Designing a minibinder for a CULT domain-containing protein

An arginine on a loop of the target, a CULT domain-containing protein from Pseudomonadota, meets the first helix of the starting minibinder. Beside it lie hydrophobic strands and loops rich in aromatic residues. All structures and binding effects described here are computed, and none has been measured.

Target: MLFFDPHREAERRQSQLAQAQPKEEREKRLFCAACKQPVTHQDERIAVAGGHEHRCANPHGLSFRIGCFRDAAGCAAVGAATIEYTWFQGYAWRIAVCAHCRAHLGWRFEADAERFHGLIVDRLTSIGPARGS

Starting binder: NIDEDLEEFRVFADFVRVFIRRNRNKIKRPKARKIFRKLVKDFKKFDKLRRKLARLRKKGIPIDEKEIKKAKKLLKKVQRQLIKLLGLHPEN

The predicted pose of the binder on its target:
């Protein structure tokens, strides 16, 4: 029969709780890589058309790796919606930009009452602003 | 509403200005370069009108609705070029 050390177990449990809550919450946020404003959250990730990530291209040789997100509160959509060159059949799109610095972050896709964001993953970061900013 | 239109124009202009600055030296294909040059030309026309309308509104001078329609038309020209540069094409 193996010995169980209740003091060591309680210490481990308390340490995990203290580290997990504040660190886990910071690590779940996704920020604009250019200006470090909050854009979305890892819990907003969704799968669309069979996957969360898509490798997209356009006719002029630009390519983007995008992730699909339900909400992106740090994005603003600009311009009118269009169906031209939509990656996701049945969805119109608008250009999505950082609400703060206006960097291009991706596309907001819209169909009736449904919408989601396709965000360029390398323009997002889990590293937030410096402390005291 | 005129204030909503002017705010949309401002946000759009801020984005296009950033986009032009960051991509001026990164678009290499000849057809894309041509689209980019037209984007810059159309944007200059749009932004000139937008700034005029913003100044008039700040001074409390009434804005003719035809000027708002003209700015929306110029915005659409700018956006047409952006759609060509940023639209995502399903692979075939």
């Amino acid at each position: 029969m193996l010995f169980f050390d209740p003091h060591r177990e309680a210490e481990r449990r308390q340490s995990q709780l203290a580290q997990a809550q504040p660190k886990e919450e910071r690590e779940k946020r996704l920020f604009c890589a250019a200006c470090k404003q909050p854009v979305t959250h890892q819990d907003e990730r969704i799968a669309v058309a069979g996957g969360h990530e898509h490798r997209c291209a356009n006719p002029h040789g630009l390519s983007f790796r995008i992730g699909c997100f339900r909400d992106a509160a740090g994005c603003a959509a600009v311009g009118a919606a269009t169906i031209e060159y939509t990656w996701f059949q049945g969805y119109a799109w608008r250009i999505a930009v950082c609400a703060h610095c206006r960097a291009h972050l991706g596309w907001r896709f819209e169909a009736d009452a449904e919408r989601f964001h396709g965000l360029i993953v390398d323009r997002l970061t889990s590293i937030g602003p410096a402390r005291g900013s | 509403n005129i204030d909503e239109d002017l705010e949309e124009f401002r946000v759009f202009a801020d984005f296009v200005r950033v986009f032009i600055r960051r991509n001026r030296n990164k678009i290499k294909r000849p057809k894309a370069r041509k689209i980019f040059r037209k984007l810059v030309k159309d944007f200059k026309k749009f932004d000139k009108l937008r700034r005029k309308l913003a100044r008039l509104r700040k001074k409390g001078i009434p804005i003719d609705e035809k000027e708002i329609k003209k700015a929306k038309k110029l915005l659409k020209k700018v956006q047409r070029q952006l759609i060509k540069l940023l639209g995502l094409h399903p692979e075939n």

That arginine is the target's R102. Every change is made in the binder, and each mutant is compared with the parent sequence, the best design up to that point.

What does V11F do in the first helix? It is predicted to improve binding. Valine touches only target R102, whereas phenylalanine also reaches H7, A76, V78 and V97. The larger ring probably helps by covering a mostly nonpolar patch beyond valine's reach. V11F joins the parent sequence.

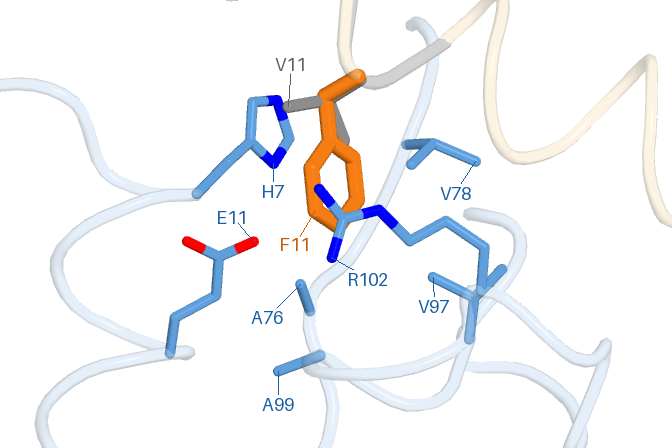
V11F near target H7, A76, V78, V97 and R102, with the old binder laid onto the new pose, the old side chain gray, the new one orange and target residues blue. Each close-up shows one of several predicted models, with close polar atoms joined by dashes; the text counts only contacts that most of the models share.

How does F15W/I35V/I83Y/L86E compare? It is predicted to bind much more weakly and is dropped. The pose shifts, W15 loses phenylalanine's contacts with target V78 and H104, and V35 leaves target H60. Y83 gains a hydrogen bond to the backbone of target Y85, but E86 gives up leucine's packing against target I95 and its backbone bond to W107. A charge may suit that hydrophobic spot poorly, though no change is tested alone.

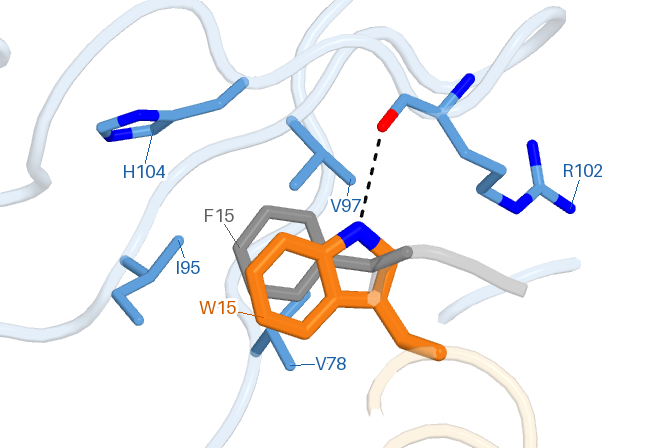
F15W with target V78, I95, V97, R102 and H104.

What follows from E4W/F12L/Q79L/L88A? Predicted binding is reduced, so the parent sequence stays. W4 loses a hydrogen bond to the backbone of target F4, and L79 loses one to A80, while L12 rests on target V78. In the binder's tail, A88 keeps its backbone bond to target Y85 but no longer reaches C56, F64 or W107. Any of these losses could contribute.

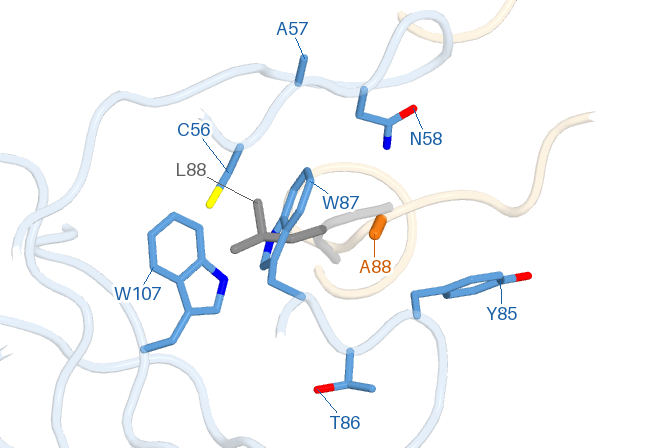
L88A with target C56, Y85, W87 and W107.

What about Q79H in the third helix? Predicted binding is essentially unchanged, and glutamine stays. Histidine still lies against target G79 and A80 but lacks the hydrogen bond to the A80 backbone, which suggests that this bond is dispensable.

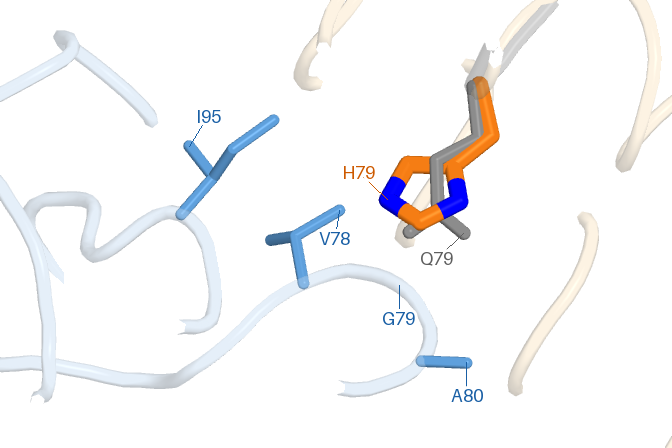
Q79H with target V78, G79, A80 and I95.

Where does F11Y/F12Y/I83W/G87A stand? It ranks far worse and is discarded. Y11 has no lasting contact with the target, perhaps because its hydroxyl fits poorly in the nonpolar patch. Y12 lies against target V78 and G79, W83 loses target Y85, and A87 leans on it. The vacated patch is a plausible cause, although the other changes may share the cost.

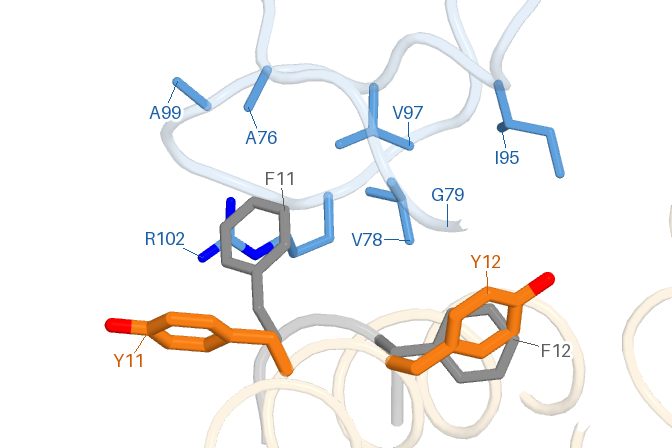
F11Y and F12Y with target A76, V78, G79, V97 and R102.

What is the effect of N1H/D3R/Q79E/L85F? It is predicted to impair binding and is not kept. H1 and R3 lose the contacts their predecessors make with target F3. E79 keeps the hydrogen bond to target A80 but loses glutamine's packing there, while F85 adds a contact with target L62. That addition evidently does not offset the rest.

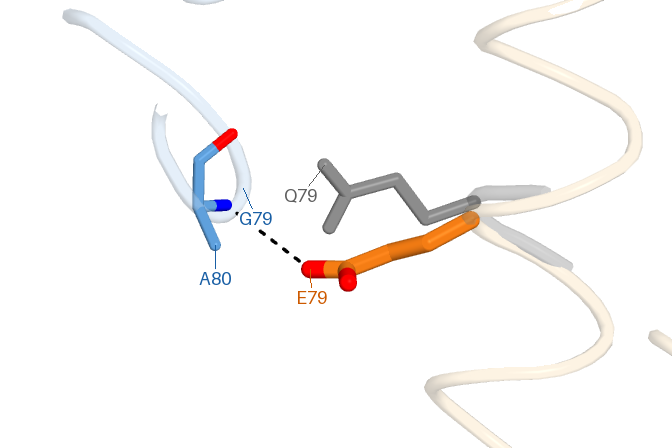
Q79E with target G79 and A80.

How does D3V/I35T/I83F/P90I fare? It scores below the parent sequence, which is retained. V3 and I90 stand clear of the target, and T35 trades packing for a hydrogen bond to target H60. F83 spreads across target N58, P59, Y85, W87, W93 and W107, and the pose shifts. The ring may displace the binder rather than improve its fit.

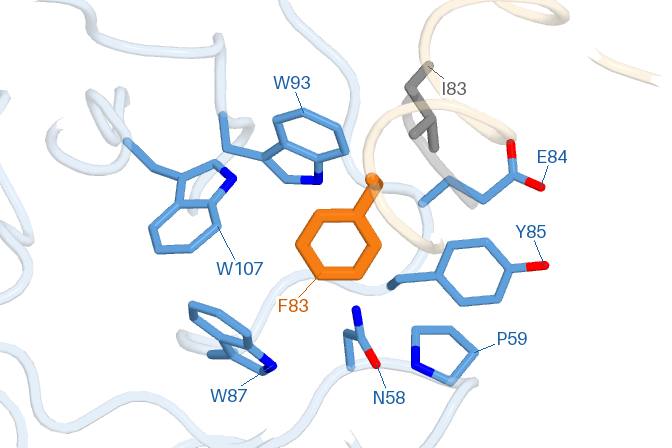
I83F with target N58, P59, Y85, W87, W93 and W107.

What happens with F15M/R29H/A32S/K84M? Predicted binding is sharply reduced, and the mutant is set aside. M15 loses target I95 and H104, and H29 loses target G61. S32 and the backbone of M84 form hydrogen bonds to target H60 and N58, respectively. These modest differences do not readily explain so large a drop.

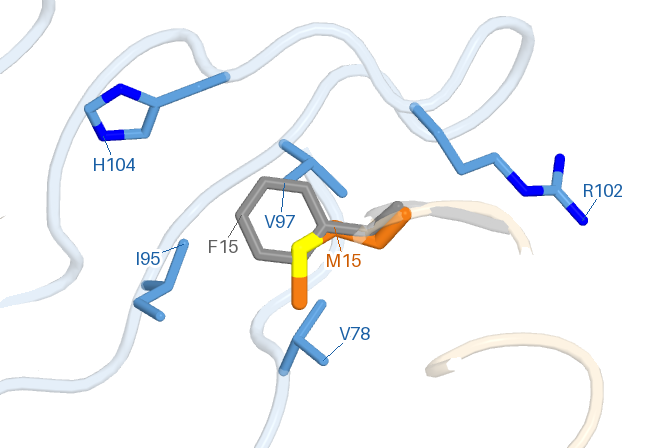
F15M with target V78, I95, V97, R102 and H104.

What does E91G do in the tail? It ranks about level with the parent sequence and is not adopted. Glutamate makes no stable contact and glycine only grazes target W87, so this position probably contributes little.

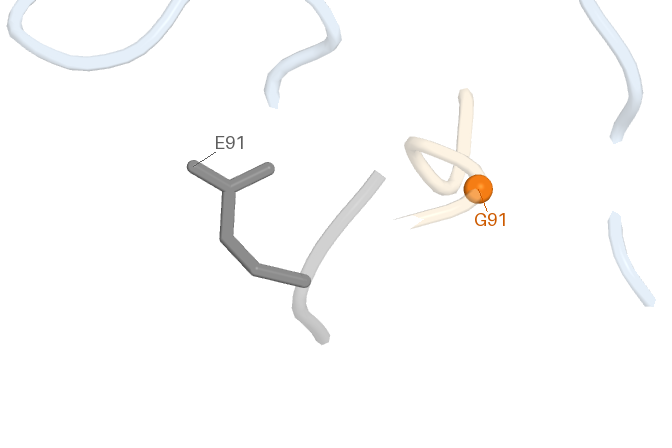
E91G, with the old binder laid onto the new pose and no target residue close enough to draw.

How does F15A/R22D/R29K/L88G compare? It is predicted to bind more tightly and becomes the parent sequence. A15 touches only target R102, D22 stands clear of the target, and G88 keeps just its backbone bond to target Y85. Meanwhile, K29 gains a hydrogen bond to the backbone of target P59, and binder L86 gains a backbone bond to target W87. Smaller side chains may let the backbone settle more closely, but no single change can take the credit.

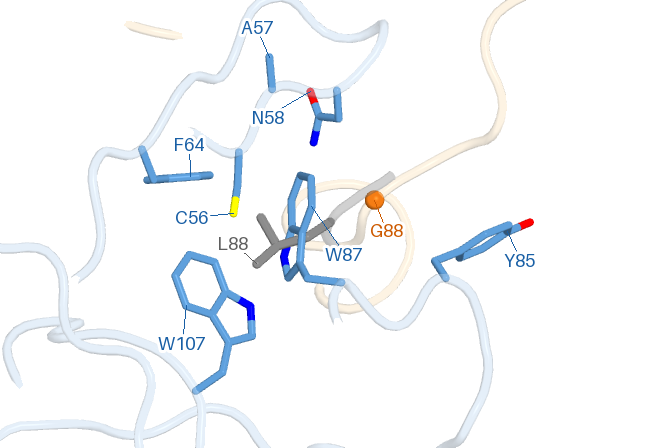
L88G with target C56, F64, Y85, W87 and W107.

What comes of H89G? Predicted binding is about the same, and histidine remains. Glycine loses the hydrogen bond to target H60 and only brushes P59 and Y85, where histidine packs. Those side-chain contacts appear to be optional.

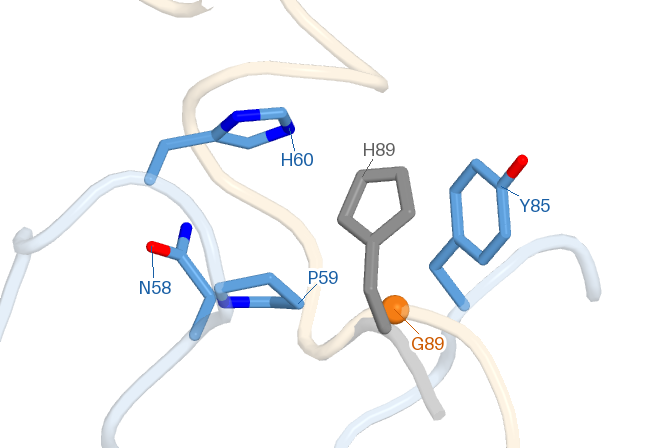
H89G with target N58, P59, H60 and Y85.

Where does R10W/F12N/D14Y/G87V fall? It ranks far worse and is rejected. Its pose is too uncertain for the new contacts to be described. In the parent sequence, D14 forms a salt bridge with target R102, and the backbone of G87 bonds to target N58. Tyrosine cannot make that bridge and valine may crowd the tail, but the cause remains uncertain.

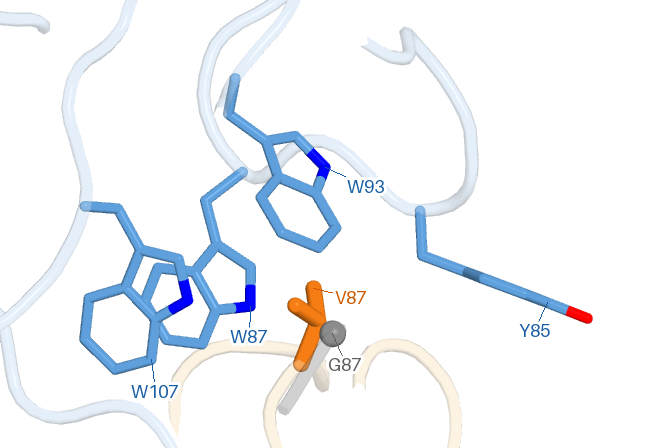
G87V with target Y85, W87, W93 and W107.

What is the result of N1D/E8F/V18F/R80N? It is predicted to impair binding greatly, so the parent sequence stands. D1 remains out of contact, F8 lies against target H7, and F18 extends from target R102 to C101 and A103. N80, however, loses arginine's salt bridge with target E84. The lost charge pair or the added bulk could be responsible.

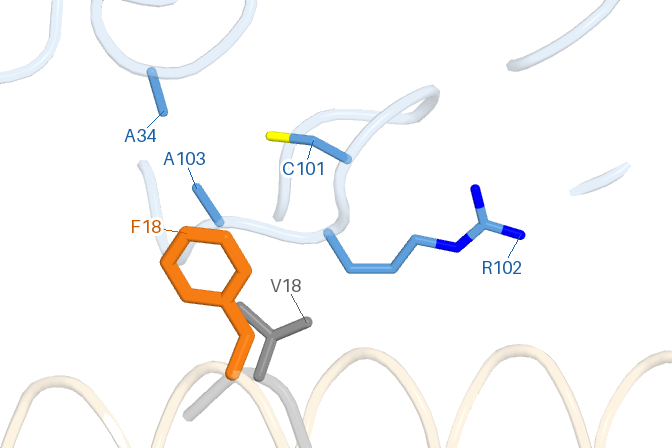
V18F with target C101, R102 and A103.

What does L85E do at the end of the third helix? It is predicted to bind more weakly, and leucine stays. The backbone bond to target N58 survives, but binder K29 loses its bond to target P59. Glutamate might draw that lysine away or disturb the binder's own packing; the contacts do not settle this.

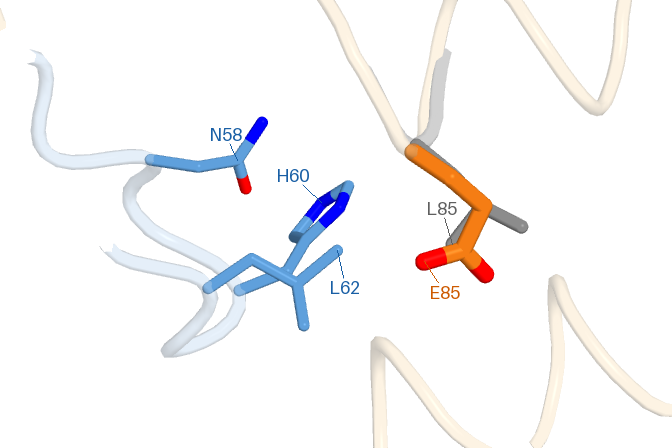
L85E with target N58, H60 and L62.

How does D14E/L86I/G87P/G88F fare? It scores far below the parent sequence and is dropped. E14 keeps the salt bridge with target R102, but the tail's backbone bonds disappear: position 86 loses target W87 and W107, position 87 loses N58, and position 88 loses Y85. The branched isoleucine, rigid proline and bulky phenylalanine probably keep the backbone from taking the shape those bonds require.

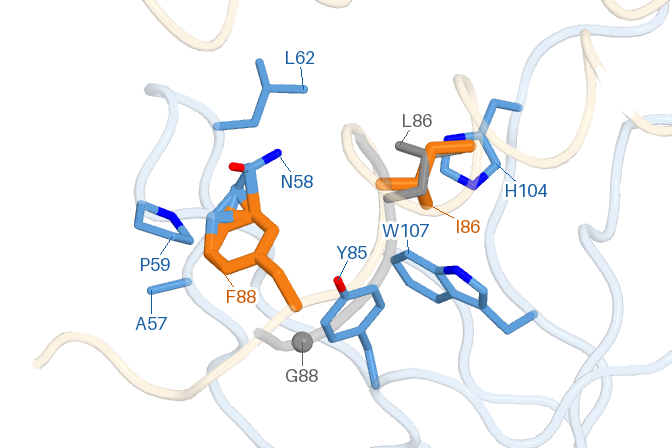
L86I and G88F with target N58, Y85, H104 and W107.

What does Q79H do in the current parent sequence? Predicted binding is again essentially unchanged, so glutamine stays. Histidine packs against target G79 and A80 without glutamine's hydrogen bond, suggesting that either side chain suits this spot.

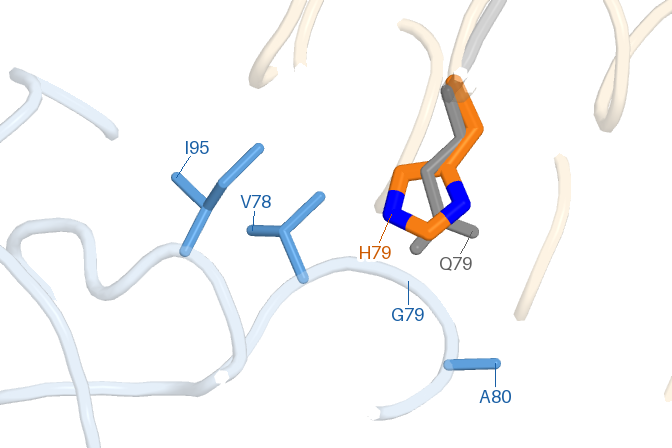
Q79H with target V78, G79, A80 and I95.

The best design carries V11F/F15A/R22D/R29K/L88G. It is predicted to bind more tightly than the starting binder, and its interface is modelled with confidence.

Final binder: NIDEDLEEFRFFADAVRVFIRDNRNKIKKPKARKIFRKLVKDFKKFDKLRRKLARLRKKGIPIDEKEIKKAKKLLKKVQRQLIKLLGGHPEN

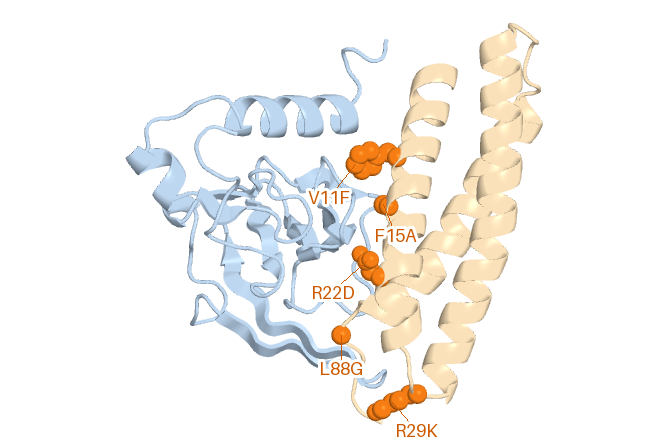
The whole final complex, with the target pale blue, the binder pale orange and side chains that differ from the start as orange spheres.

The predictions most clearly favor phenylalanine at binder position 11, covering target A76, V78 and V97 beside R102. The best design also pairs D14 with target R102 and R80 with target E84, and places L82, I83 and L86 against the hydrophobic surface around target W93 and I95. Its tail bonds through the backbone to target N58, Y85, W87 and W107, with glycines at binder positions 87 and 88. Alanine at 15, aspartate at 22, lysine at 29 and glycine at 88 are favored as a set.

The predictions argue against glutamate at binder position 85. They also disfavor tyrosine at 11, aromatic rings at 83 and replacements for L86 or G87, though these appear only alongside other changes. Histidine at 79 and glycine at 89 or 91 are tolerated, with no predicted gain.